# Editing a nanobody against a bacterial LuxR family regulator

The nanobody covers a mostly helical surface near the C-terminus of a bacterial LuxR family regulatory protein, together with two neighboring loops. Arginines and a histidine lie alongside exposed leucines and accessible backbone.

Target sequence: MRTIPRGPQAATRAHPAGLTSRQADVLDLLAEGLTNAEIAERLVVSVRTVDHHVSTILGNLGVPSRRHASRLARTLASA

Starting nanobody: QVQLVESGGGLVQAGGSLRLSCAASGRTDDILLTAWFRQAPGKEREFVAAVLNNGFAKYADSVKGRFTISRDNAKNTVFLQMNSLKPEDTAVYYCAALTGGRSYRSASDYDYWGQGTQVTVSS

Predicted structure:
């Protein structure tokens, strides 16, 4: 039995690429083919906030583009 | 467009160690991750370990705790440190690079392959 604290979510332990929970959420939506505007709508944040997340995700993954990040996300999810 | 060259294989006693290297050259921009696979006689290539560009690593259960994959970005080189080697680790080890595809564990999804290096572990 384990009680999970309800504070800021830093659930990076299980993510295959070491992303934060929020970064992983954004990456999953990228891999589904959603635009930044659609992601912003889905997550109820500004498009500018999503732009920032995408830029940070590219740096964290060491990939040069959104397309590379999407491909990597799909590859990791299939395992 | 990408060339992968393995080195470091050889003959070793059980319980011993080897370090494999994989040097990448050419157009490496599109590589999403680099992996080691191995193939024993009469068997299919099996996944051993993979490393992402950011250094995050994945392992097959059979090698976890004994093998370590790493990368040296300055040299475009990926390493496989193999410790506590067992006779069942005997195989040709292949370096592979994935630029697309559906699964990092499936050999058929990798686009570039090295020539292979033999690792033989005697009992």
């Amino acid at each position: 039995m384990r009680t999970i604290p309800r504070g800021p979510q830093a659930a990076t332990r299980a993510h295959p690429a070491g992303l934060t929970s929020r970064q992983a959420d954004v990456l999953d939506l990228l891999a589904e083919g959603l635009t930044n505007a659609e992601i912003a709508e889905r997550l109820v944040v500004s498009v500018r906030t999503v732009d920032h997340h995408v830029s940070t995700i590219l740096g964290n993954l060491g990939v040069p583009s959104r397309r590379h990040a999407s491909r990597l996300a799909r590859t990791l999810a299939s395992a | 467009q990408v060339q992968l060259v393995e080195s470091g294989g050889g003959l070793v006693q059980a319980g011993g160690s080897l370090r494999l290297s994989c040097a990448a050259s050419g157009r490496t921009d599109d590589i999403l991750l680099t992996a080691w696979f191995r193939q024993a006689p009469g068997k299919e290539r099996e996944f051993v370990a993979a490393v992402l560009n950011n250094g995050f690593a994945k392992y097959a259960d059979s090698v976890k705790g004994r093998f370590t994959i790493s990368r040296d970005n300055a040299k475009n080189t990926v390493f496989l440190q193999m410790n506590s080697l067992k006779p069942e680790d005997t195989a040709v080890y292949y370096c592979a690079a994935l630029t697309g595809g559906r699964s990092y564990r499936s050999a058929s999804d990798y686009d570039y392959w090295g020539q292979g290096t033999q690792v033989t572990v005697s009992s």

All structures and outcomes here are computed, and none is measured. Numbering is sequential along each chain, not by an antibody scheme. Edited positions always belong to the nanobody. Each variant is built on and compared with the reference, the best design so far, beginning with the starting nanobody.

## 1. N53→S, F56→L, G101→D

In CDR2, N53 hydrogen-bonds to the backbone of target G62, and F56 rests on target P16, A17 and G18. In CDR3, the G101 backbone bonds to target T75. Predicted affinity after these edits stands far below the reference's. No reliable pose emerges, and the loss cannot be assigned to one edit.

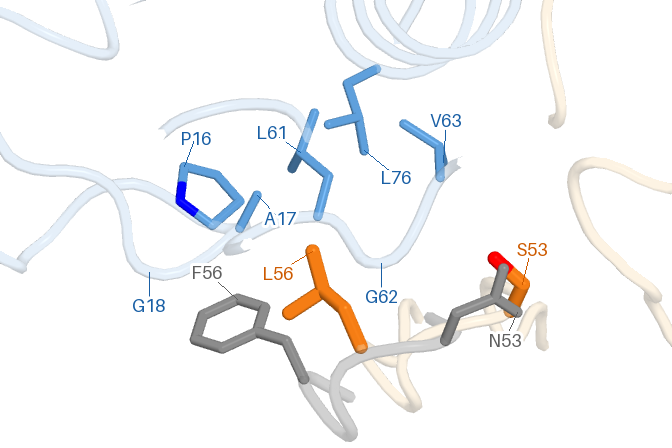
F56→L and N53→S near target P16, A17 and G62, with old side chains gray, new ones orange and target residues blue. In every panel, a dashed line is a polar contact in that particular model; the text follows the consensus of the predictions, so the two can differ.

## 2. L52→M

L52 in CDR2 sits against target A17, L72 and L76. For this binder, the edit is predicted to be roughly binding-neutral, so the reference stays. Methionine keeps the same partners, and nanobody L33 gains contact with target L72. This greasy patch seems to accept either side chain.

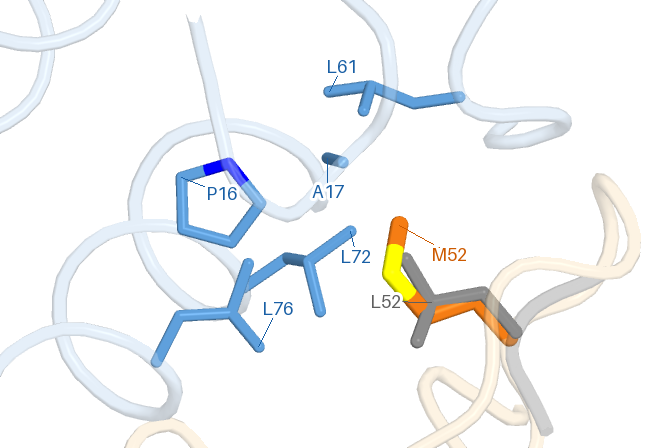
L52→M beside target A17, L72 and L76.

## 3. G101→P

G101 bonds through its backbone to target T75. In the model, the edit appears to compromise binding and is dropped. Proline leans on target R71, and the backbones of nanobody T99 and G100 bond to target R71 and T75, but nanobody R102 loses its bond to target S78. Proline, rigid and lacking an amide hydrogen, probably forces a less suitable loop shape.

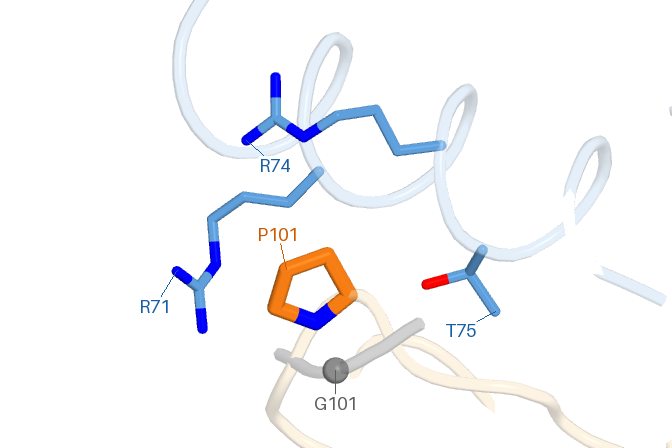
G101→P with target R71, R74 and T75.

## 4. L52→M, K58→L

L52 contacts target A17, L72 and L76, while K58 in CDR2 hydrogen-bonds to the backbone of target P16. The predicted effect on binding is favorable, and this becomes the reference. M52 covers target A17 and L72, and L58 only grazes target L76. Since L52→M alone is neutral, K58→L probably makes the difference, alone or with methionine. Removing a charge beside a hydrophobic patch may outweigh the lost bond.

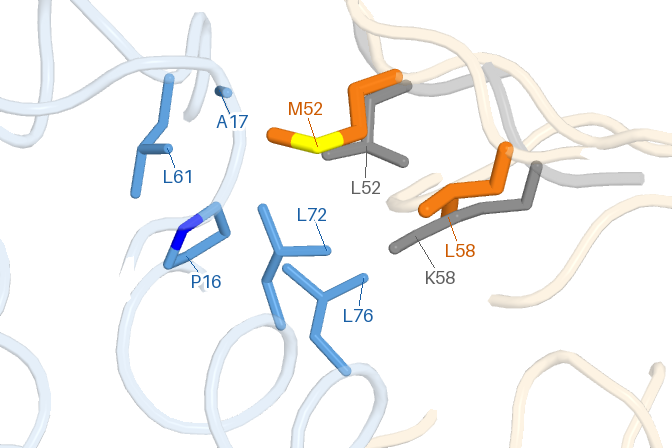
L52→M and K58→L near target P16, A17, L72 and L76.

## 5. N53→L, G101→P

N53 bonds to the backbone of target G62, and G101 now just skims target R71, R74 and T75. Predicted affinity after the pair is sharply reduced. L53 only brushes target L61 and G62, while P101 presses on target R71 and R74. Proline is already suspect from variant 3, and leucine's share is not isolated.

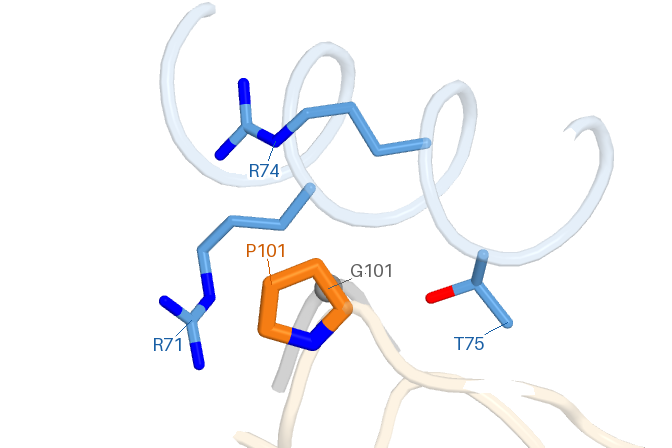
G101→P facing target R71, R74 and T75.

## 6. G101→P, R102→L

G101 lies lightly against target R71, R74 and T75, and the R102 backbone bonds to T75. Modelled affinity stands below the reference's. L102 keeps that bond, which needs no particular side chain, and P101 again meets target R71 and R74. The recurring proline is the likelier cause.

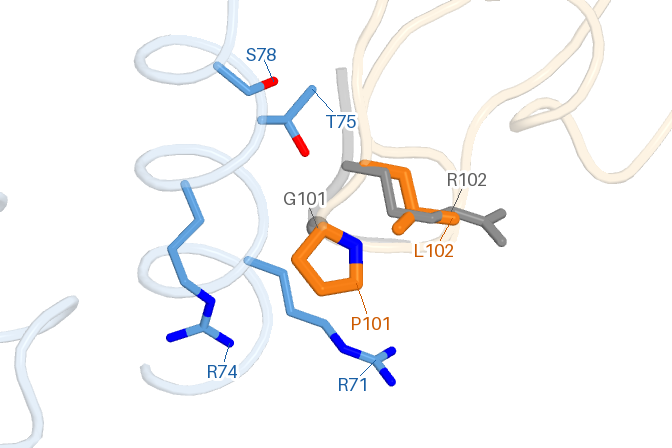
G101→P and R102→L near target R71, R74, T75 and S78.

## 7. M52→V, N53→W, Y104→F

M52 touches target A17 and L72, N53 bonds to target G62, and Y104 in CDR3 lies on target L76 and A79. Together, the edits are predicted to hinder binding severely. The nanobody cannot be placed with confidence. Valine may be too short or tryptophan too bulky, but neither is tested alone.

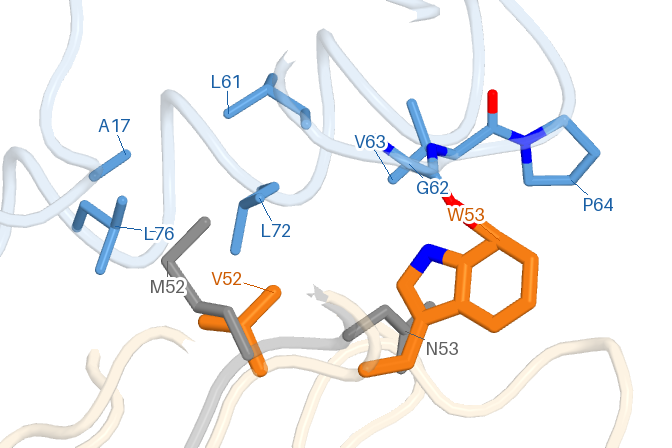
N53→W and M52→V near target A17, G62 and L72.

## 8. F56→A

F56 lies across target P16 and A17. In the calculation, the edit appears to boost binding, giving a new reference. Alanine keeps only the A17 contact, nanobody M52 reaches target L76, and nanobody N54 stops packing against target N60. The contacts do not clearly explain the gain, though removing the ring may let CDR2 settle more comfortably.

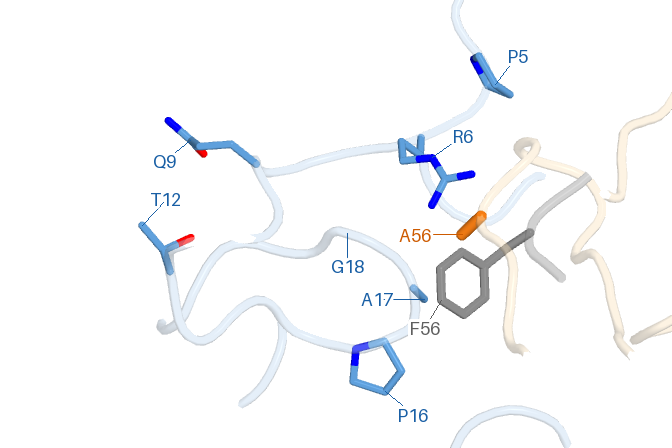
F56→A beside target P16, A17 and G18.

## 9. D30→S, N54→F, Y104→L

D30 in CDR1 hydrogen-bonds to target H68. N54 bonds to the backbone of target A17 and N60, and Y104 covers target L76 and A79. The computed effect on binding is strongly unfavorable, with no dependable pose. Phenylalanine cannot reproduce asparagine's hydrogen bonds, a plausible cost, though the other edits may contribute.

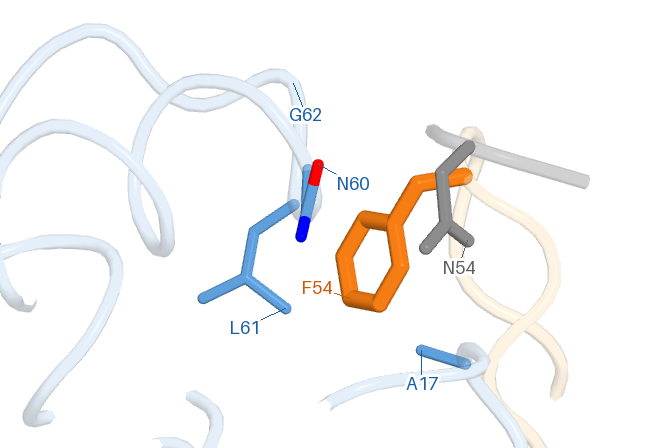
N54→F near target A17, N60 and L61.

## 10. G55→T, A57→V, Y104→F

G55 and A57 in CDR2 have no stable target contact, while Y104 rests on target L76 and A79. Expected affinity after these edits is reduced. F104 keeps both partners, and T55 and V57 gain none, so the contacts leave the loss unexplained. Branched side chains might strain the CDR2 turn.

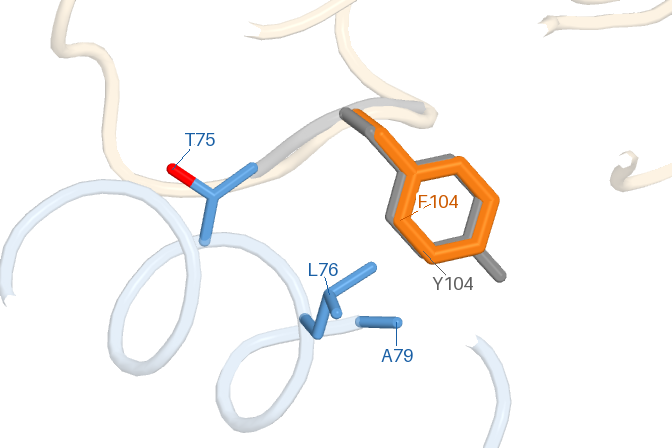
Y104→F with target T75, L76 and A79.

## 11. M52→V, N53→R, A56→F

M52 spans target A17, L72 and L76, N53 bonds to target G62, and A56 touches target A17. Predicted affinity stands far below the reference's. V52 reaches only L72, R53 touches G62 without the bond, and F56 returns to target P16 and A17. Thinner hydrophobic coverage and the reversal of variant 8 could both count.

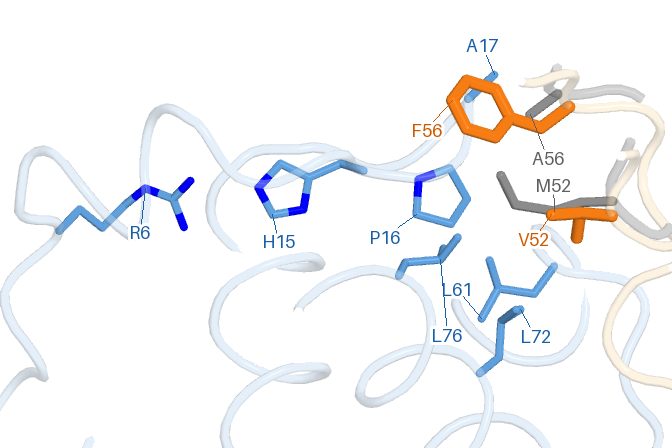
A56→F and M52→V near target P16, A17, L72 and L76.

## 12. N54→Q, T99→P, S103→Q

N54 bonds to the backbone of target A17 and N60. In CDR3, T99 grazes target R71 and the S103 backbone bonds to target S78. The set is predicted to hinder binding greatly.

Q54 lies on target L61 and G62 without asparagine's bonds, and Q103 scarcely reaches S78. Target R71 gains a salt bridge with nanobody D30 and backbone bonds with nanobody P99 and G101, which do not compensate. Glutamine may be too long for position 54, though that edit is not isolated.

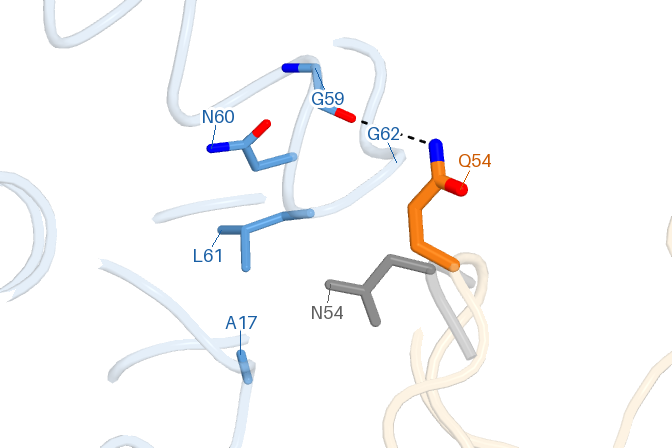
N54→Q near target A17, N60, L61 and G62.

## 13. L32→S, G55→R

L32 in CDR1 nestles among target H68, R71 and L72, while G55 has no steady partner. In the model, the pair appears to compromise binding badly. S32 retains only a faint contact with L72, and R55 finds no partner. Lost hydrophobic packing is a likely reason, though replacing glycine may also disturb CDR2.

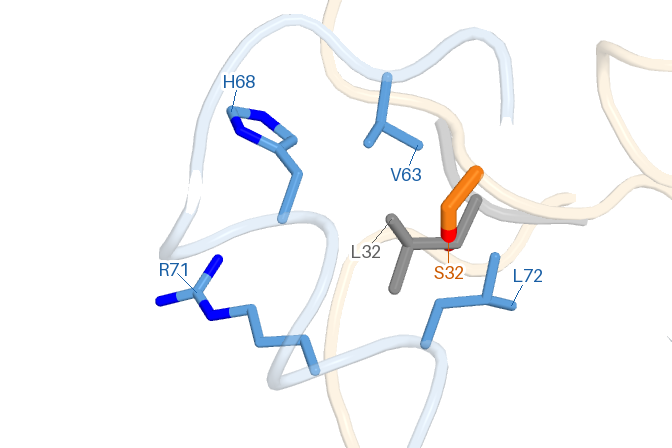
L32→S with target H68, R71 and L72.

## 14. D30→E, N53→L, T99→E

D30 bonds to target H68, N53 bonds to target G62, and T99 brushes target R71. The predicted effect on binding is favorable, and the variant becomes the reference.

E30 keeps the H68 bond and forms salt bridges with target R67 and R71. L53 rests on G62 without a hydrogen bond. The backbones of nanobody E99 and G101 bond to R71, while nanobody L98 loosens from target T75. Longer acidic reach and added negative charge plausibly suit these arginines, but no single edit can take the credit. Similar backbone bonds appear in variant 12, so they alone seem insufficient.

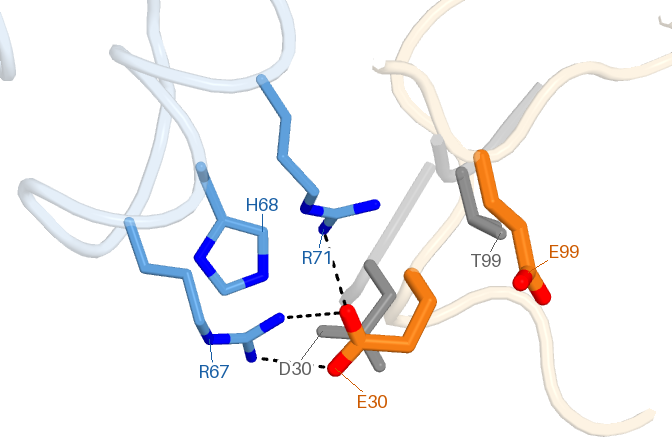
D30→E and T99→E near target R67, H68 and R71.

## 15. L98→R

L98 in CDR3 makes only slight contact with target T75. Computed affinity after the edit is greatly reduced, and no trustworthy pose remains. So light a contact hardly explains this. Leucine may support the loop from within, or arginine may be repelled by the target's basic helix.

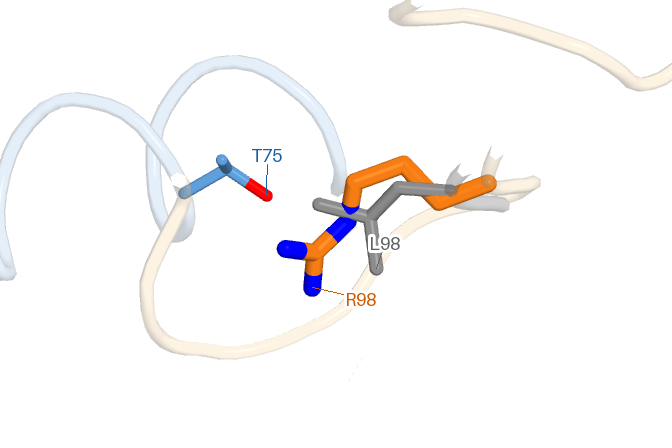
L98→R beside target T75.

## 16. L32→F, L58→F, Y104→Q

L32 fits against target H68, R71 and L72, L58 skims target P16 and L76, and Y104 contacts target A79. Predicted affinity stands far below the reference's, and the binding position becomes uncertain. The added rings could crowd the interface, and glutamine removes an aromatic surface, but this variant cannot separate those effects.

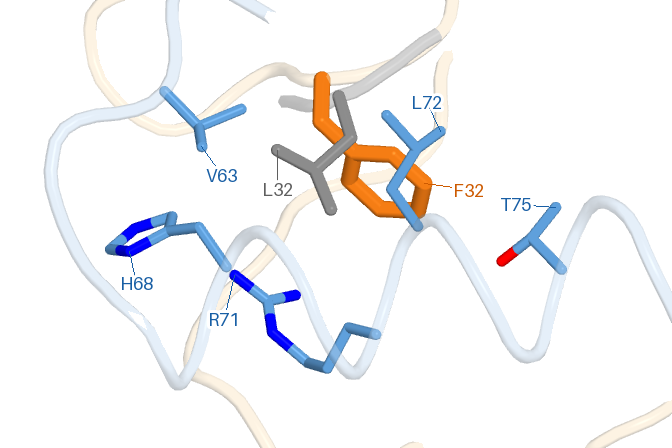
L32→F laid onto the earlier design's pose, near target H68, R71 and L72.

## 17. L32→F

Here only L32, lying among target H68, R71 and L72, changes. The edit is predicted to hinder binding severely, again without a credible pose. It could therefore account for variant 16 by itself. With variant 13, this suggests a site that fits leucine but has no room for a rigid ring.

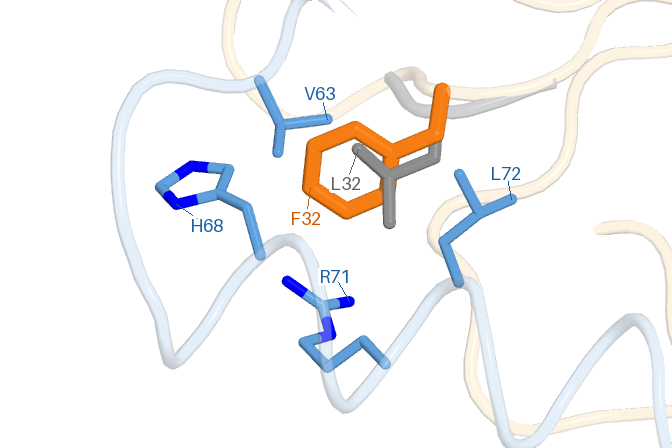
L32→F among target V63, H68, R71 and L72.

## 18. R102→S, Y104→E

The R102 backbone bonds to target T75, and Y104 rests on target A79. In the calculation, the pair appears to compromise binding heavily, leaving no well-defined pose. Glutamate may suit the nonpolar end of the helix poorly, though serine's part is unknown.

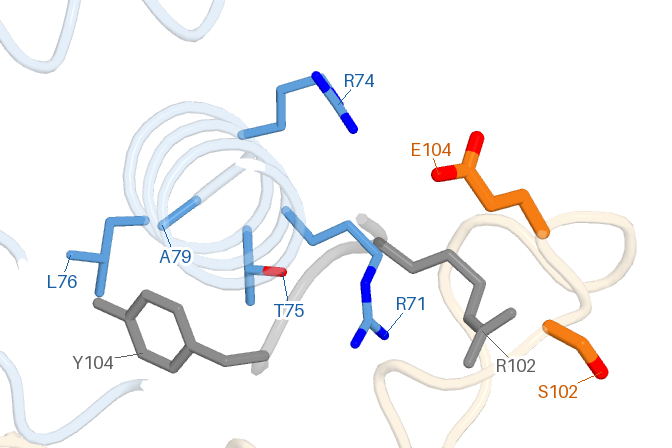
Y104→E and R102→S laid onto the earlier design's pose, near target T75, L76 and A79.

## What this target wants from a binder

The best design is variant 14, carrying D30→E, L52→M, N53→L, F56→A, K58→L and T99→E. Its predicted binding is far better than the starting nanobody's, and its modelled interface is moderately confident.

Final nanobody: QVQLVESGGGLVQAGGSLRLSCAASGRTDEILLTAWFRQAPGKEREFVAAVMLNGAALYADSVKGRFTISRDNAKNTVFLQMNSLKPEDTAVYYCAALEGGRSYRSASDYDYWGQGTQVTVSS

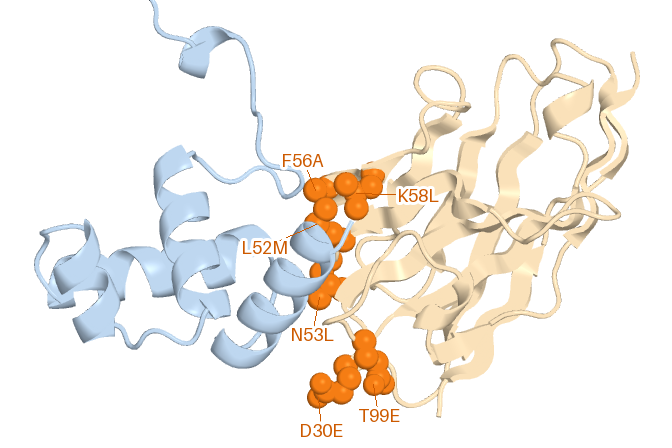
The whole final complex, with the target pale blue, the nanobody pale orange and side chains that differ from the start as orange spheres.

The predictions favor acidic side chains near target R67, H68 and R71, with glutamate at nanobody positions 30 and 99, although these arrive together with L53. On the hydrophobic patch around target L72, they favor leucine at nanobody position 32 and methionine or leucine at 52. Elsewhere in CDR2, they favor alanine at 56, leucine over lysine at 58, and keeping N54 to bond with the target backbone at A17 and N60. In CDR3, they favor retaining L98, a flexible G101 whose backbone meets target R71 and T75, and Y104 against target A79.

The clearest nanobody edits to avoid, each predicted to weaken binding on its own, are L32→F, L98→R and G101→P. Shortening position 32 or 52 and replacing N54, G55 or Y104 also look risky, but that evidence comes only from combined edits.